# A minibinder against a methylated-DNA methyltransferase

The target was the constitutive methylated-DNA--protein-cysteine methyltransferase from Eubacteriales.

Target sequence: MSNITFDMPIDRTVTVITDGRNITNIVFDMNIPDCPDPICEKAKEQFLAYFDGRLKKFSLPYDISGIGTPFFRSILTAVQKIPYGERVTYMQAAEMAGSKAVRACGSALKRNPLPILIPCHRIVPASGGIGCYMGTQGIDIKKFLLETEEKYK

Starting minibinder: GMSPGRRAWVDAQFIEMVRDTMEESPTLEEALRGIMEIVKAFDPEDREYYARLALRVIVEFLRERARRQ

Here is the predicted structure of the unmutated complex.
């Protein structure tokens, strides 16, 4: 296991965790000592560029084919298709995955192990506003990501 | 077929998703429809196992809710 932590432009940190081959987790506000590999270093470079609006598409290794339930993977696969600077509703995201279960879709999204890389922040309520992100504690992160993408799209 | 270690990890996530769906759905009917979609996404050979697991989780959830008043 390798890992690297770095600052967001808001008062939050990001930790990227790898297994030496793939990024396995992205976690906000995890305070552990760095133990980086080359994937960690590349991830830090790309995330910092993304936060600055200089990068719109990641080229980092990850693999969701073996994680969670098949329903969970179908939701994350659909989310991967939402382009930079675009937004969809929770119902649209569920429909993209072939589902009418909007609440189950929401449960899958809050358990996304690879936020930002799998862009669940691009899914918003039909009623307007931001909605939740990683539970209720990540709303400022979601707002920052959406505002950054809107500014630089 | 899943390996035993992968099944344990998948079961834990499944339980969490069932509980979230029960908590967040406006009606029991909507919760059950969503849970059945999660179950149906499994290969046919695994569906009975996950349907039974879902039932246990739902019953436990409802018992907990009743005790909280």
């Amino acid at each position: 296991m390798s890992n690297i932590t770095f600052d967001m432009p808001i008062d939050r940190t990001v930790t990227v965790i790898t297994d030496g081959r793939n990024i396995t987790n992205i976690v906000f506000d995890m305070n552990i000592p760095d133990c980086p590999d080359p994937i960690c270093e590349k991830a830090k470079e790309q995330f910092l560029a993304y936060f600055d609006g200089r990068l719109k598409k990641f080229s980092l290794p990850y693999d969701i084919s073996g994680i969670g339930t098949p329903f969970f993977r179908s939701i994350l696969t659909a989310v991967q298709k939402i382009p930079y600077g675009e937004r969809v509703t929770y119902m649209q995201a569920a429909e993209m995955a072939g589902s009418k279960a909007v609440r189950a879709c929401g449960s899958a999204l809050k358990r996304n192990p690879l936020p930002i890389l799998i862009p669940c922040h691009r899914i918003v309520p039909a009623s307007g506003g931001i909605g939740c992100y990683m539970g209720t504690q990540g709303i400022d992160i979601k707002k920052f990501l959406l505002e950054t993408e809107e500014k630089y799209k | 077929g899943m390996s035993p270690g992968r099944r344990a990890w998948v079961d834990a996530q499944f339980i969490e998703m069932v509980r979230d769906t029960m908590e967040e759905s406006p009606t029991l009917e909507e919760a059950l429809r969503g849970i059945m979609e999660i179950v149906k996404a499994f290969d046919p050979e695994d569906r009975e196992y996950y349907a039974r697991l879902a039932l246990r989780v739902i019953v436990e959830f409802l018992r907990e809710r009743a005790r909280r008043q």

All structures and all shifts in binding described here were predicted by computation, and none was checked by experiment.

## The binder's helices and the target loop around Gly68

We began with Val59Gly, in the binder's third helix, and predicted binding was reduced. Val59 had made no lasting contact with the target, yet the variant could not be placed on it reliably. Contacts did not explain this, though glycine favors helices poorly and may have loosened the fold. The starting design remained the reference, the best so far against which each change was compared.

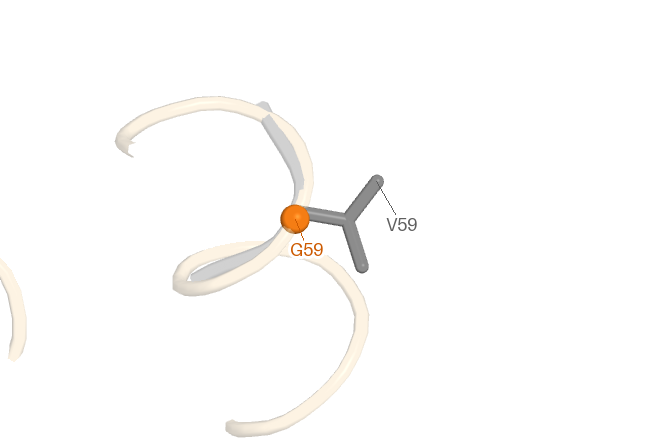
Val59Gly, with the old side chain in gray and the new in orange; target residues, blue in the close-ups, are too distant to appear here. Only one of the repeated predictions is pictured each time, with dashes for its possible hydrogen bonds; the description keeps to bonds found in a majority of the models.

Round two, Trp9Arg in the first helix, brought a predicted loss. The tryptophan had rested against the target's Ile67 and Gly68, and with arginine no dependable bound arrangement emerged. In this design, a flexible charged chain was probably a poor substitute for a broad ring lying on the loop. The change was set aside.

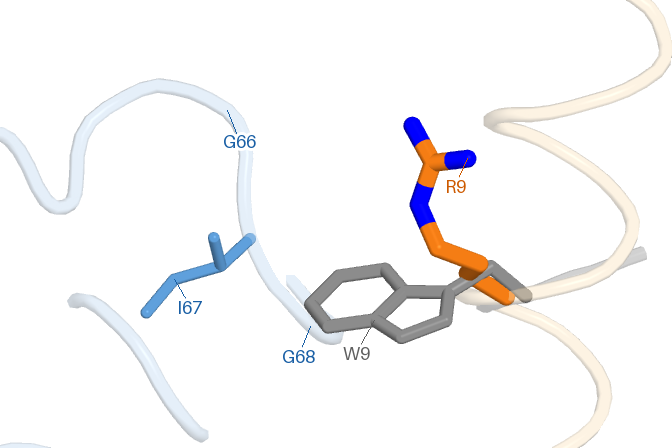
Trp9Arg beside the target's Gly66, Ile67 and Gly68.

One position along, Val10His was predicted to impair binding severely. Val10 had sat against the target's Gly68 and Thr69, while the histidine variant found no convincing position. Because glycine has no side chain, a neighbor can come very close to its backbone, and there may have been no room for a larger, more polar ring. Valine stayed.

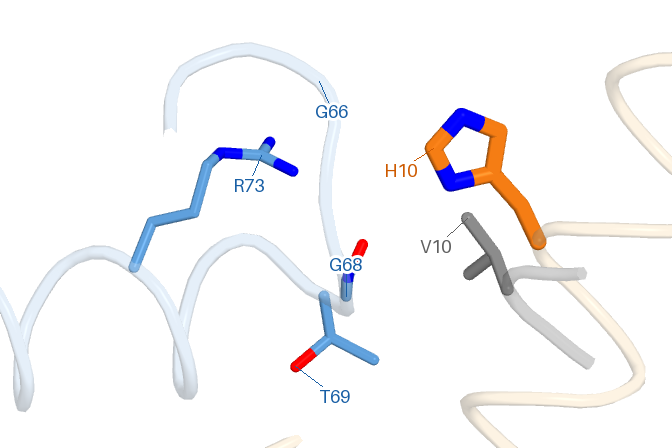
Val10His with the target's Gly66, Gly68, Thr69 and Arg73.

## The target's Arg103 and Ala104, and the binder's loops

Round four, Thr21Val in the first helix, brought a large predicted gain. Threonine had only grazed the target's Ala104, whereas valine settled against both Ala104 and Arg103. These side chains have almost the same shape, with a methyl in valine where threonine has a hydroxyl. The likely benefit was a nonpolar surface facing the alanine, with no hydroxyl to pull out of water. This variant became the reference.

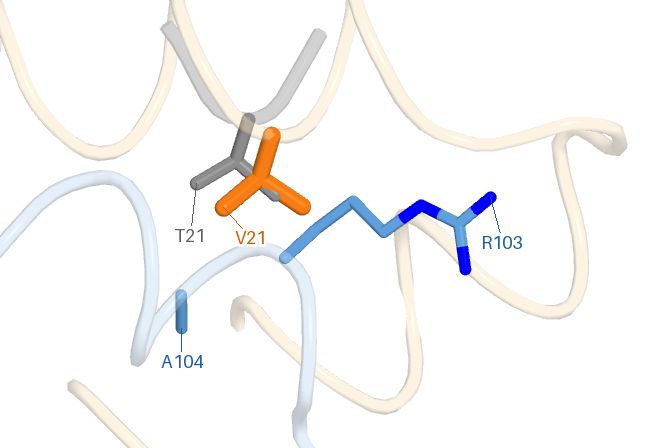
Thr21Val facing the target's Arg103 and Ala104.

With Gly1Ser, at the binder's amino terminus, predicted binding was unchanged. Neither residue held any persistent contact with the target, so the added hydroxyl presumably had nothing to act on. The reference kept its glycine.

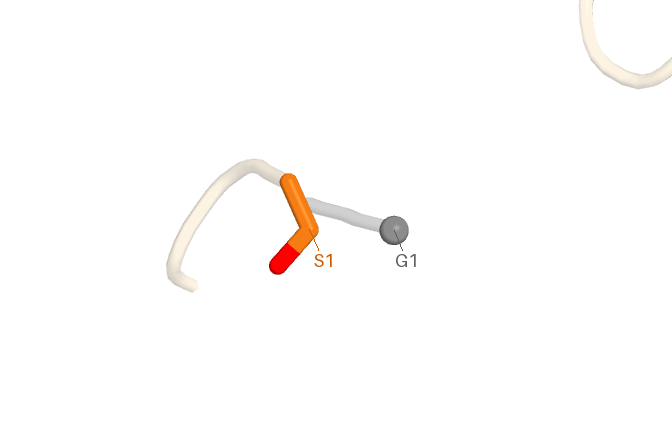
Gly1Ser, with no target residue near enough to draw.

Round six was Glu24His, late in the first helix, and the predicted effect was strongly negative. Glu24 had formed a salt bridge with the target's Lys110 and, through its own backbone, a hydrogen bond to the target's Arg103. The variant yielded no trustworthy complex. Histidine is mostly neutral and fairly bulky, so it plausibly suited this positively charged stretch less well than an acid. It was not kept.

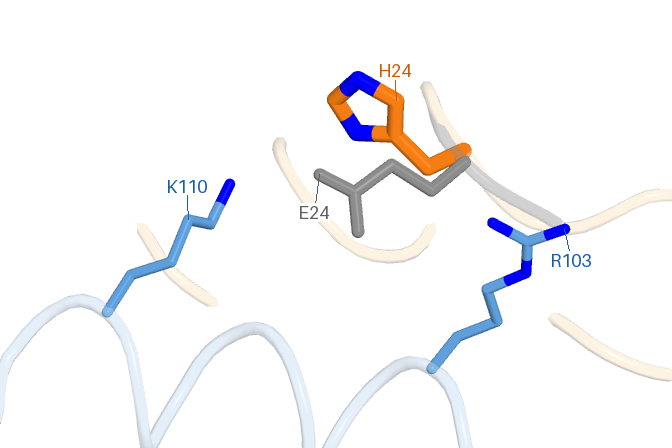
Glu24His near the target's Arg103 and Lys110.

Over on the second helix, Ile38Thr was predicted to impair binding. Isoleucine had reached both Phe71 and Ala104 of the target, but threonine reached only Phe71. The binder's Met17 shifted as well, picking up the target's Ala104 while leaving Phe71, Ser107 and Ala108. One reading is that the smaller, polar residue left a gap in the hydrophobic center, which methionine filled at the expense of its own contacts. Ile38 remained.

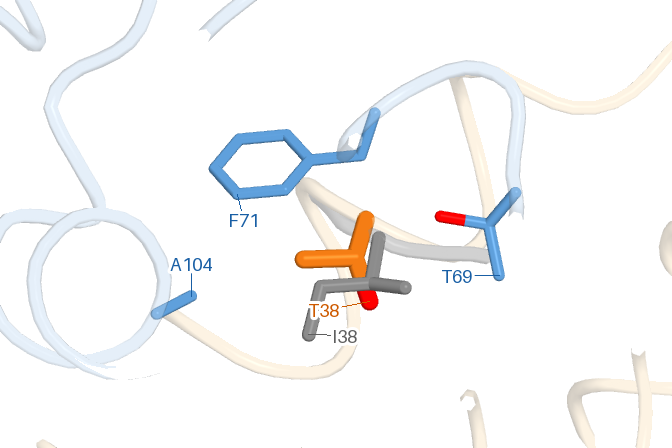
Ile38Thr with the target's Thr69, Phe71 and Ala104.

In round eight, Ser25Glu, in the loop after the first helix, gave a predicted loss. Serine had just brushed the target's Arg103, and glutamate lay against it more fully. However, the binder's Glu30 lost its salbridge to that same arginine, and the binder's Met17 lost touch with the target's Ser107. The new acid may have disturbed an arginine that was already well paired, and the reference stood.

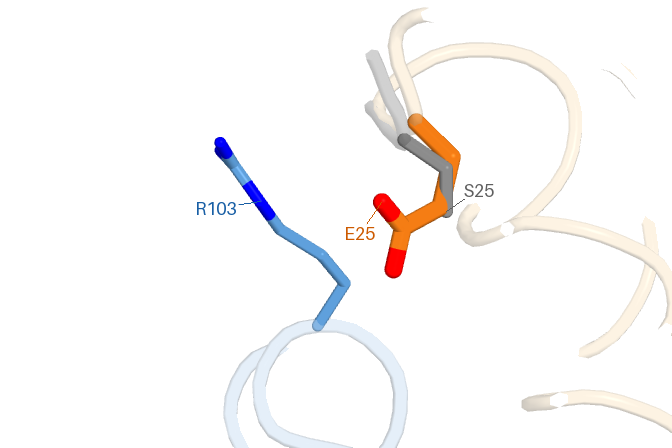
Ser25Glu next to the target's Arg103.

## The target's two phenylalanines and the neighboring helix

Round nine brought Gln13Met, in the first helix, and predicted binding was improved. Glutamine had lain against the target's Gly68 and Phe72 while hydrogen bonding to the backbone of Thr69. Methionine kept the packing and gave up the hydrogen bond. How could that help? A partly buried amide has to shed water, and its hydrogen bond may not have repaid that cost, whereas methionine sits comfortably against an aromatic ring. The reference now carried Gln13Met+Thr21Val.

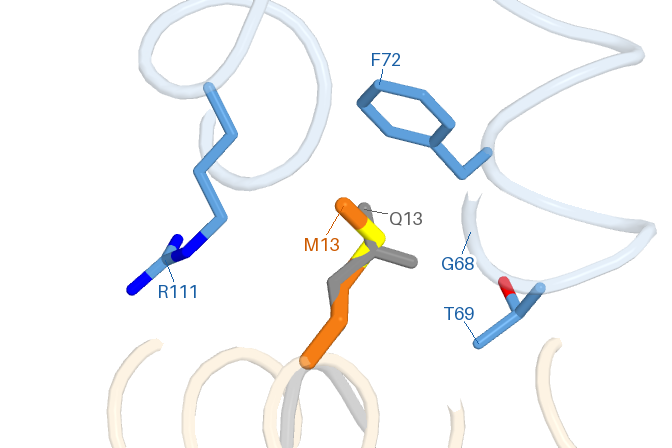
Gln13Met among the target's Gly68, Thr69, Phe72 and Arg111.

Next, Gly34Leu in the second helix produced a large predicted loss. Even without a side chain, Gly34 had been in light contact with the target's Ala101 and Ala104. With leucine, the binder's placement became uncertain. The two surfaces probably approached too closely here to admit a large side chain, and glycine was retained.

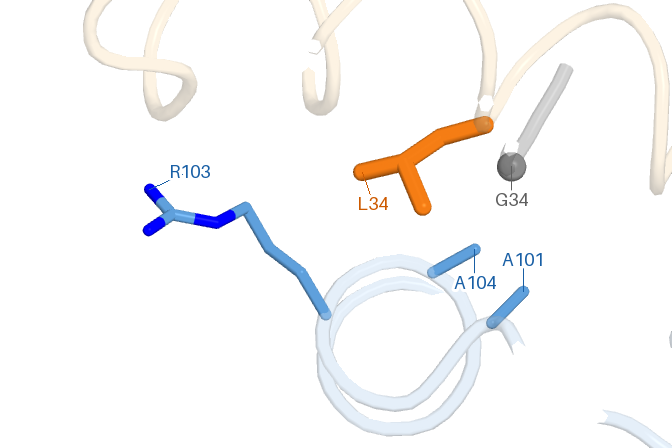
Gly34Leu opposite the target's Ala101, Arg103 and Ala104.

With Asp20Leu, in the first helix, predicted binding was sharply reduced. Asp20 had hydrogen bonded to the target's Ser107, nestled against Ser107 and Lys110, and formed salt bridges with Lys110 and Arg111. The variant had no reliable bound structure. Leucine can offer neither the charge nor the side-chain hydrogen bond, which suggests that this site depended on a polar anchor. Aspartate stayed.

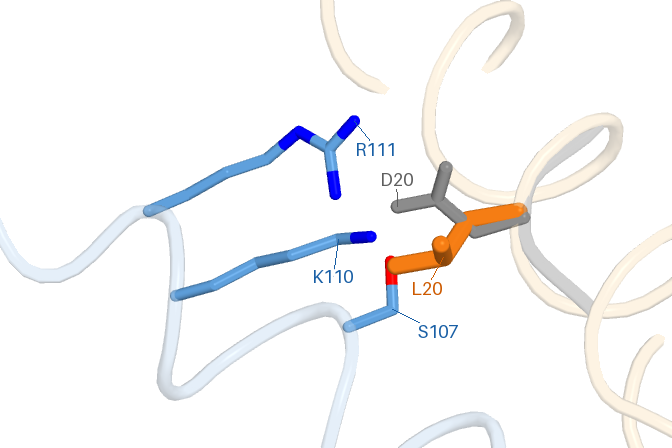
Asp20Leu, overlaid on the earlier design's pose, with the target's Ser107, Lys110 and Arg111.

Round twelve, Ala41Gly in the second helix, had a strongly negative predicted effect. The alanine's methyl group had fitted against the target's Pro70 and Phe71, and glycine kept only a faint contact with Pro70. Losing that small hydrophobic contact probably mattered, and a more flexible helix may have added to the cost. The change was dropped.

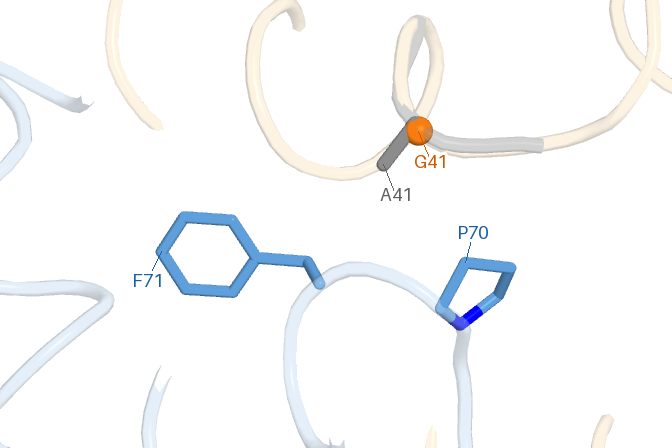
Ala41Gly beside the target's Pro70 and Phe71.

## The target loop around Ser99 and the rim of the interface

Glu37Asp, also in the second helix, left predicted binding about where it was. Glutamate had leaned on the target's Ser99 and Ala101, with hydrogen bonds to Ser99 and the backbone of Lys100. The shorter aspartate kept the bond to Ser99 and the contact with Ala101, which apparently sufficed. With no clear advantage either way, the reference kept glutamate.

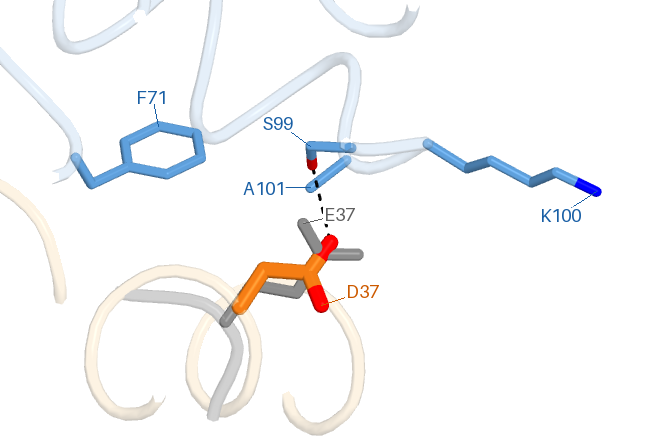
Glu37Asp with the target's Phe71, Ser99, Lys100 and Ala101.

Round fourteen returned to Trp9Arg, and the result was a predicted gain. Recall that the same change had been a predicted loss in the starting design, where tryptophan lay on the target loop. In the reference carrying Gln13Met+Thr21Val, Trp9 no longer held a steady contact, and arginine made none either. There was thus seemingly less to lose, although the contacts did not account for the gain itself. Arg9 was carried forward.

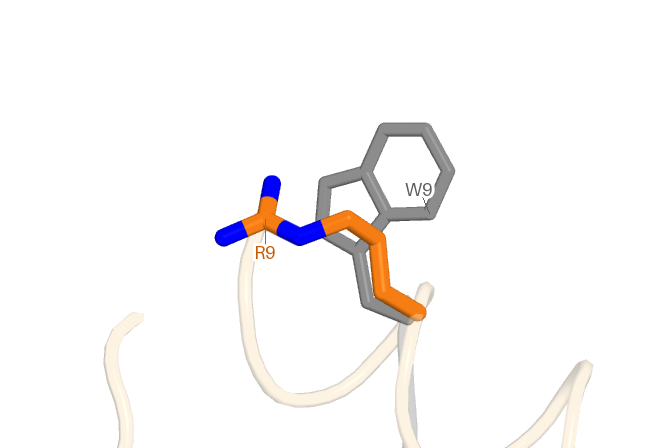
Trp9Arg, with no target residue within drawing distance.

Then came Lys40Glu, in the second helix, which was predicted to improve binding. Neither side chain engaged the target in a sustained way, but the binder's nearby Glu37 gained a hydrogen bond to the backbone of the target's Ala101. The effect therefore looked indirect. Reversing the charge may have repositioned Glu37, or made this helix more compatible with the target's positive Lys100 and Arg103. Glu40 joined the reference.

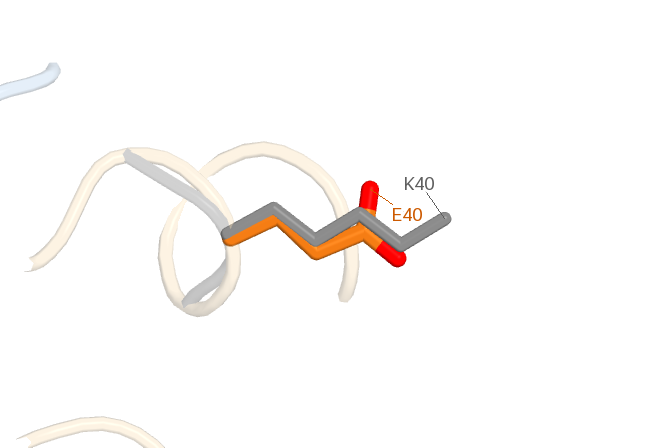
Lys40Glu, with no target residue close enough to be shown.

For Gly34Ile, in round sixteen, predicted binding was greatly reduced. Where glycine had skimmed the target's Ala101 and Ala104, isoleucine pressed against Ala101 and Arg103. Meanwhile the binder's Glu37 lost both its packing against Ala101 and its hydrogen bond to that residue's backbone. Taken with the leucine result, this suggested that bulk at position 34 wedged the second helix away from the target. Glycine again stayed.

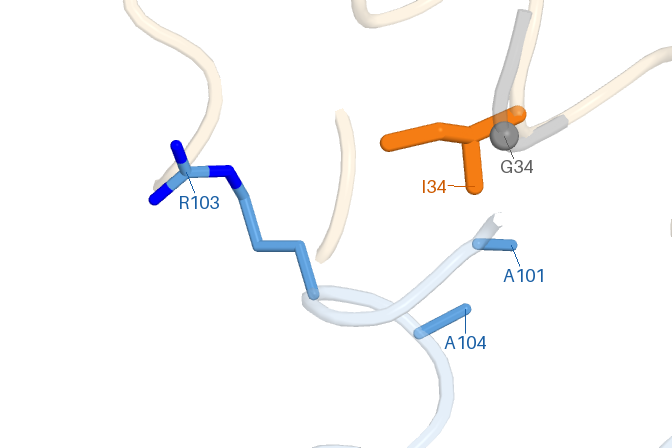
Gly34Ile opposite the target's Ala101, Arg103 and Ala104.

Back on the first helix, Glu24Asp had an essentially neutral predicted effect. Aspartate preserved the backbone hydrogen bond to the target's Arg103 and also rested against that residue, but the salt bridge to the target's Lys110 was gone. That particular bridge therefore seemed dispensable. Set beside the histidine result, this pointed to negative charge near the basic patch, or the absence of a bulky ring, as what counted. The reference retained Glu24.

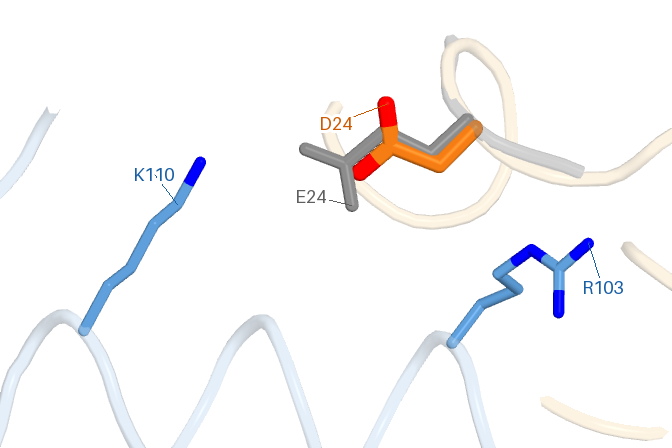
Glu24Asp near the target's Arg103 and Lys110.

Round eighteen, Ala41Glu in the second helix, gave a predicted loss. Like alanine, glutamate lay against the target's Pro70 and Phe71, and it added a hydrogen bond to Ser74. That bond probably failed to offset the cost of holding a charge against a nonpolar patch. Alanine, which had fared better than both glycine and glutamate, stayed in place.

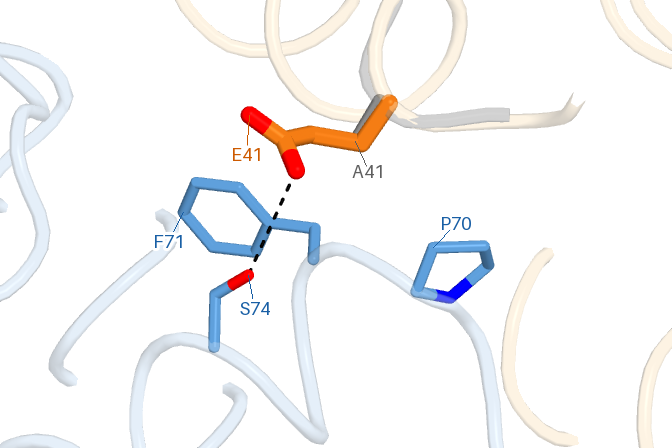
Ala41Glu with the target's Pro70, Phe71 and Ser74.

## The interface as a whole

The best design overall carried Trp9Arg+Gln13Met+Thr21Val+Lys40Glu and showed a large predicted gain over the start, with a confidently modelled interface.

Final sequence: GMSPGRRARVDAMFIEMVRDVMEESPTLEEALRGIMEIVEAFDPEDREYYARLALRVIVEFLRERARRQ

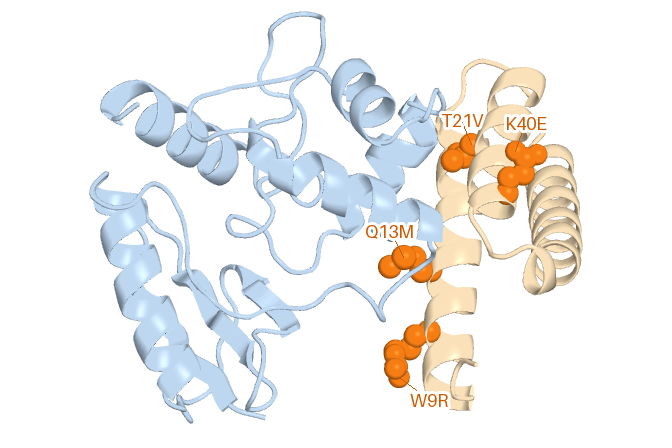
The whole final complex, with the target in pale blue, the binder in pale orange and the side chains that differ from the start as orange spheres.

So what did this target want from a binder? The predictions favored a hydrophobic center spread across two helices. The binder's Met13, Met17, Val21, Ile38 and Ala41 covered the target's Pro70, Phe71, Phe72, Ala104 and Ala108, while the binder's Val10, Phe14 and Phe42 met the target loop at Thr69. At binder positions 13 and 21, nonpolar side chains were preferred to polar ones of similar size.

Around that center, the predictions favored acids. The binder's Glu16, Asp20, Glu24 and Glu30 faced the target's Arg103, Lys110 and Arg111, and the binder's Glu37 held the target loop from Ser99 to Ala101. Either acid served at positions 24 and 37. Away from direct contact, glutamate was preferred to lysine at 40, and arginine was favored at 9 only in a design where tryptophan had already left the target.

The predictions argued against bulk at binder positions 10 and 34, a small polar residue at 38, glycine or glutamate at 41, and giving up the acids at 20 and 24. They also disfavored an extra acid at 25 and a glycine at 59 in the supporting helix. A new contact was no guarantee of a predicted gain, particularly when it came at the expense of one that a neighbor was already making.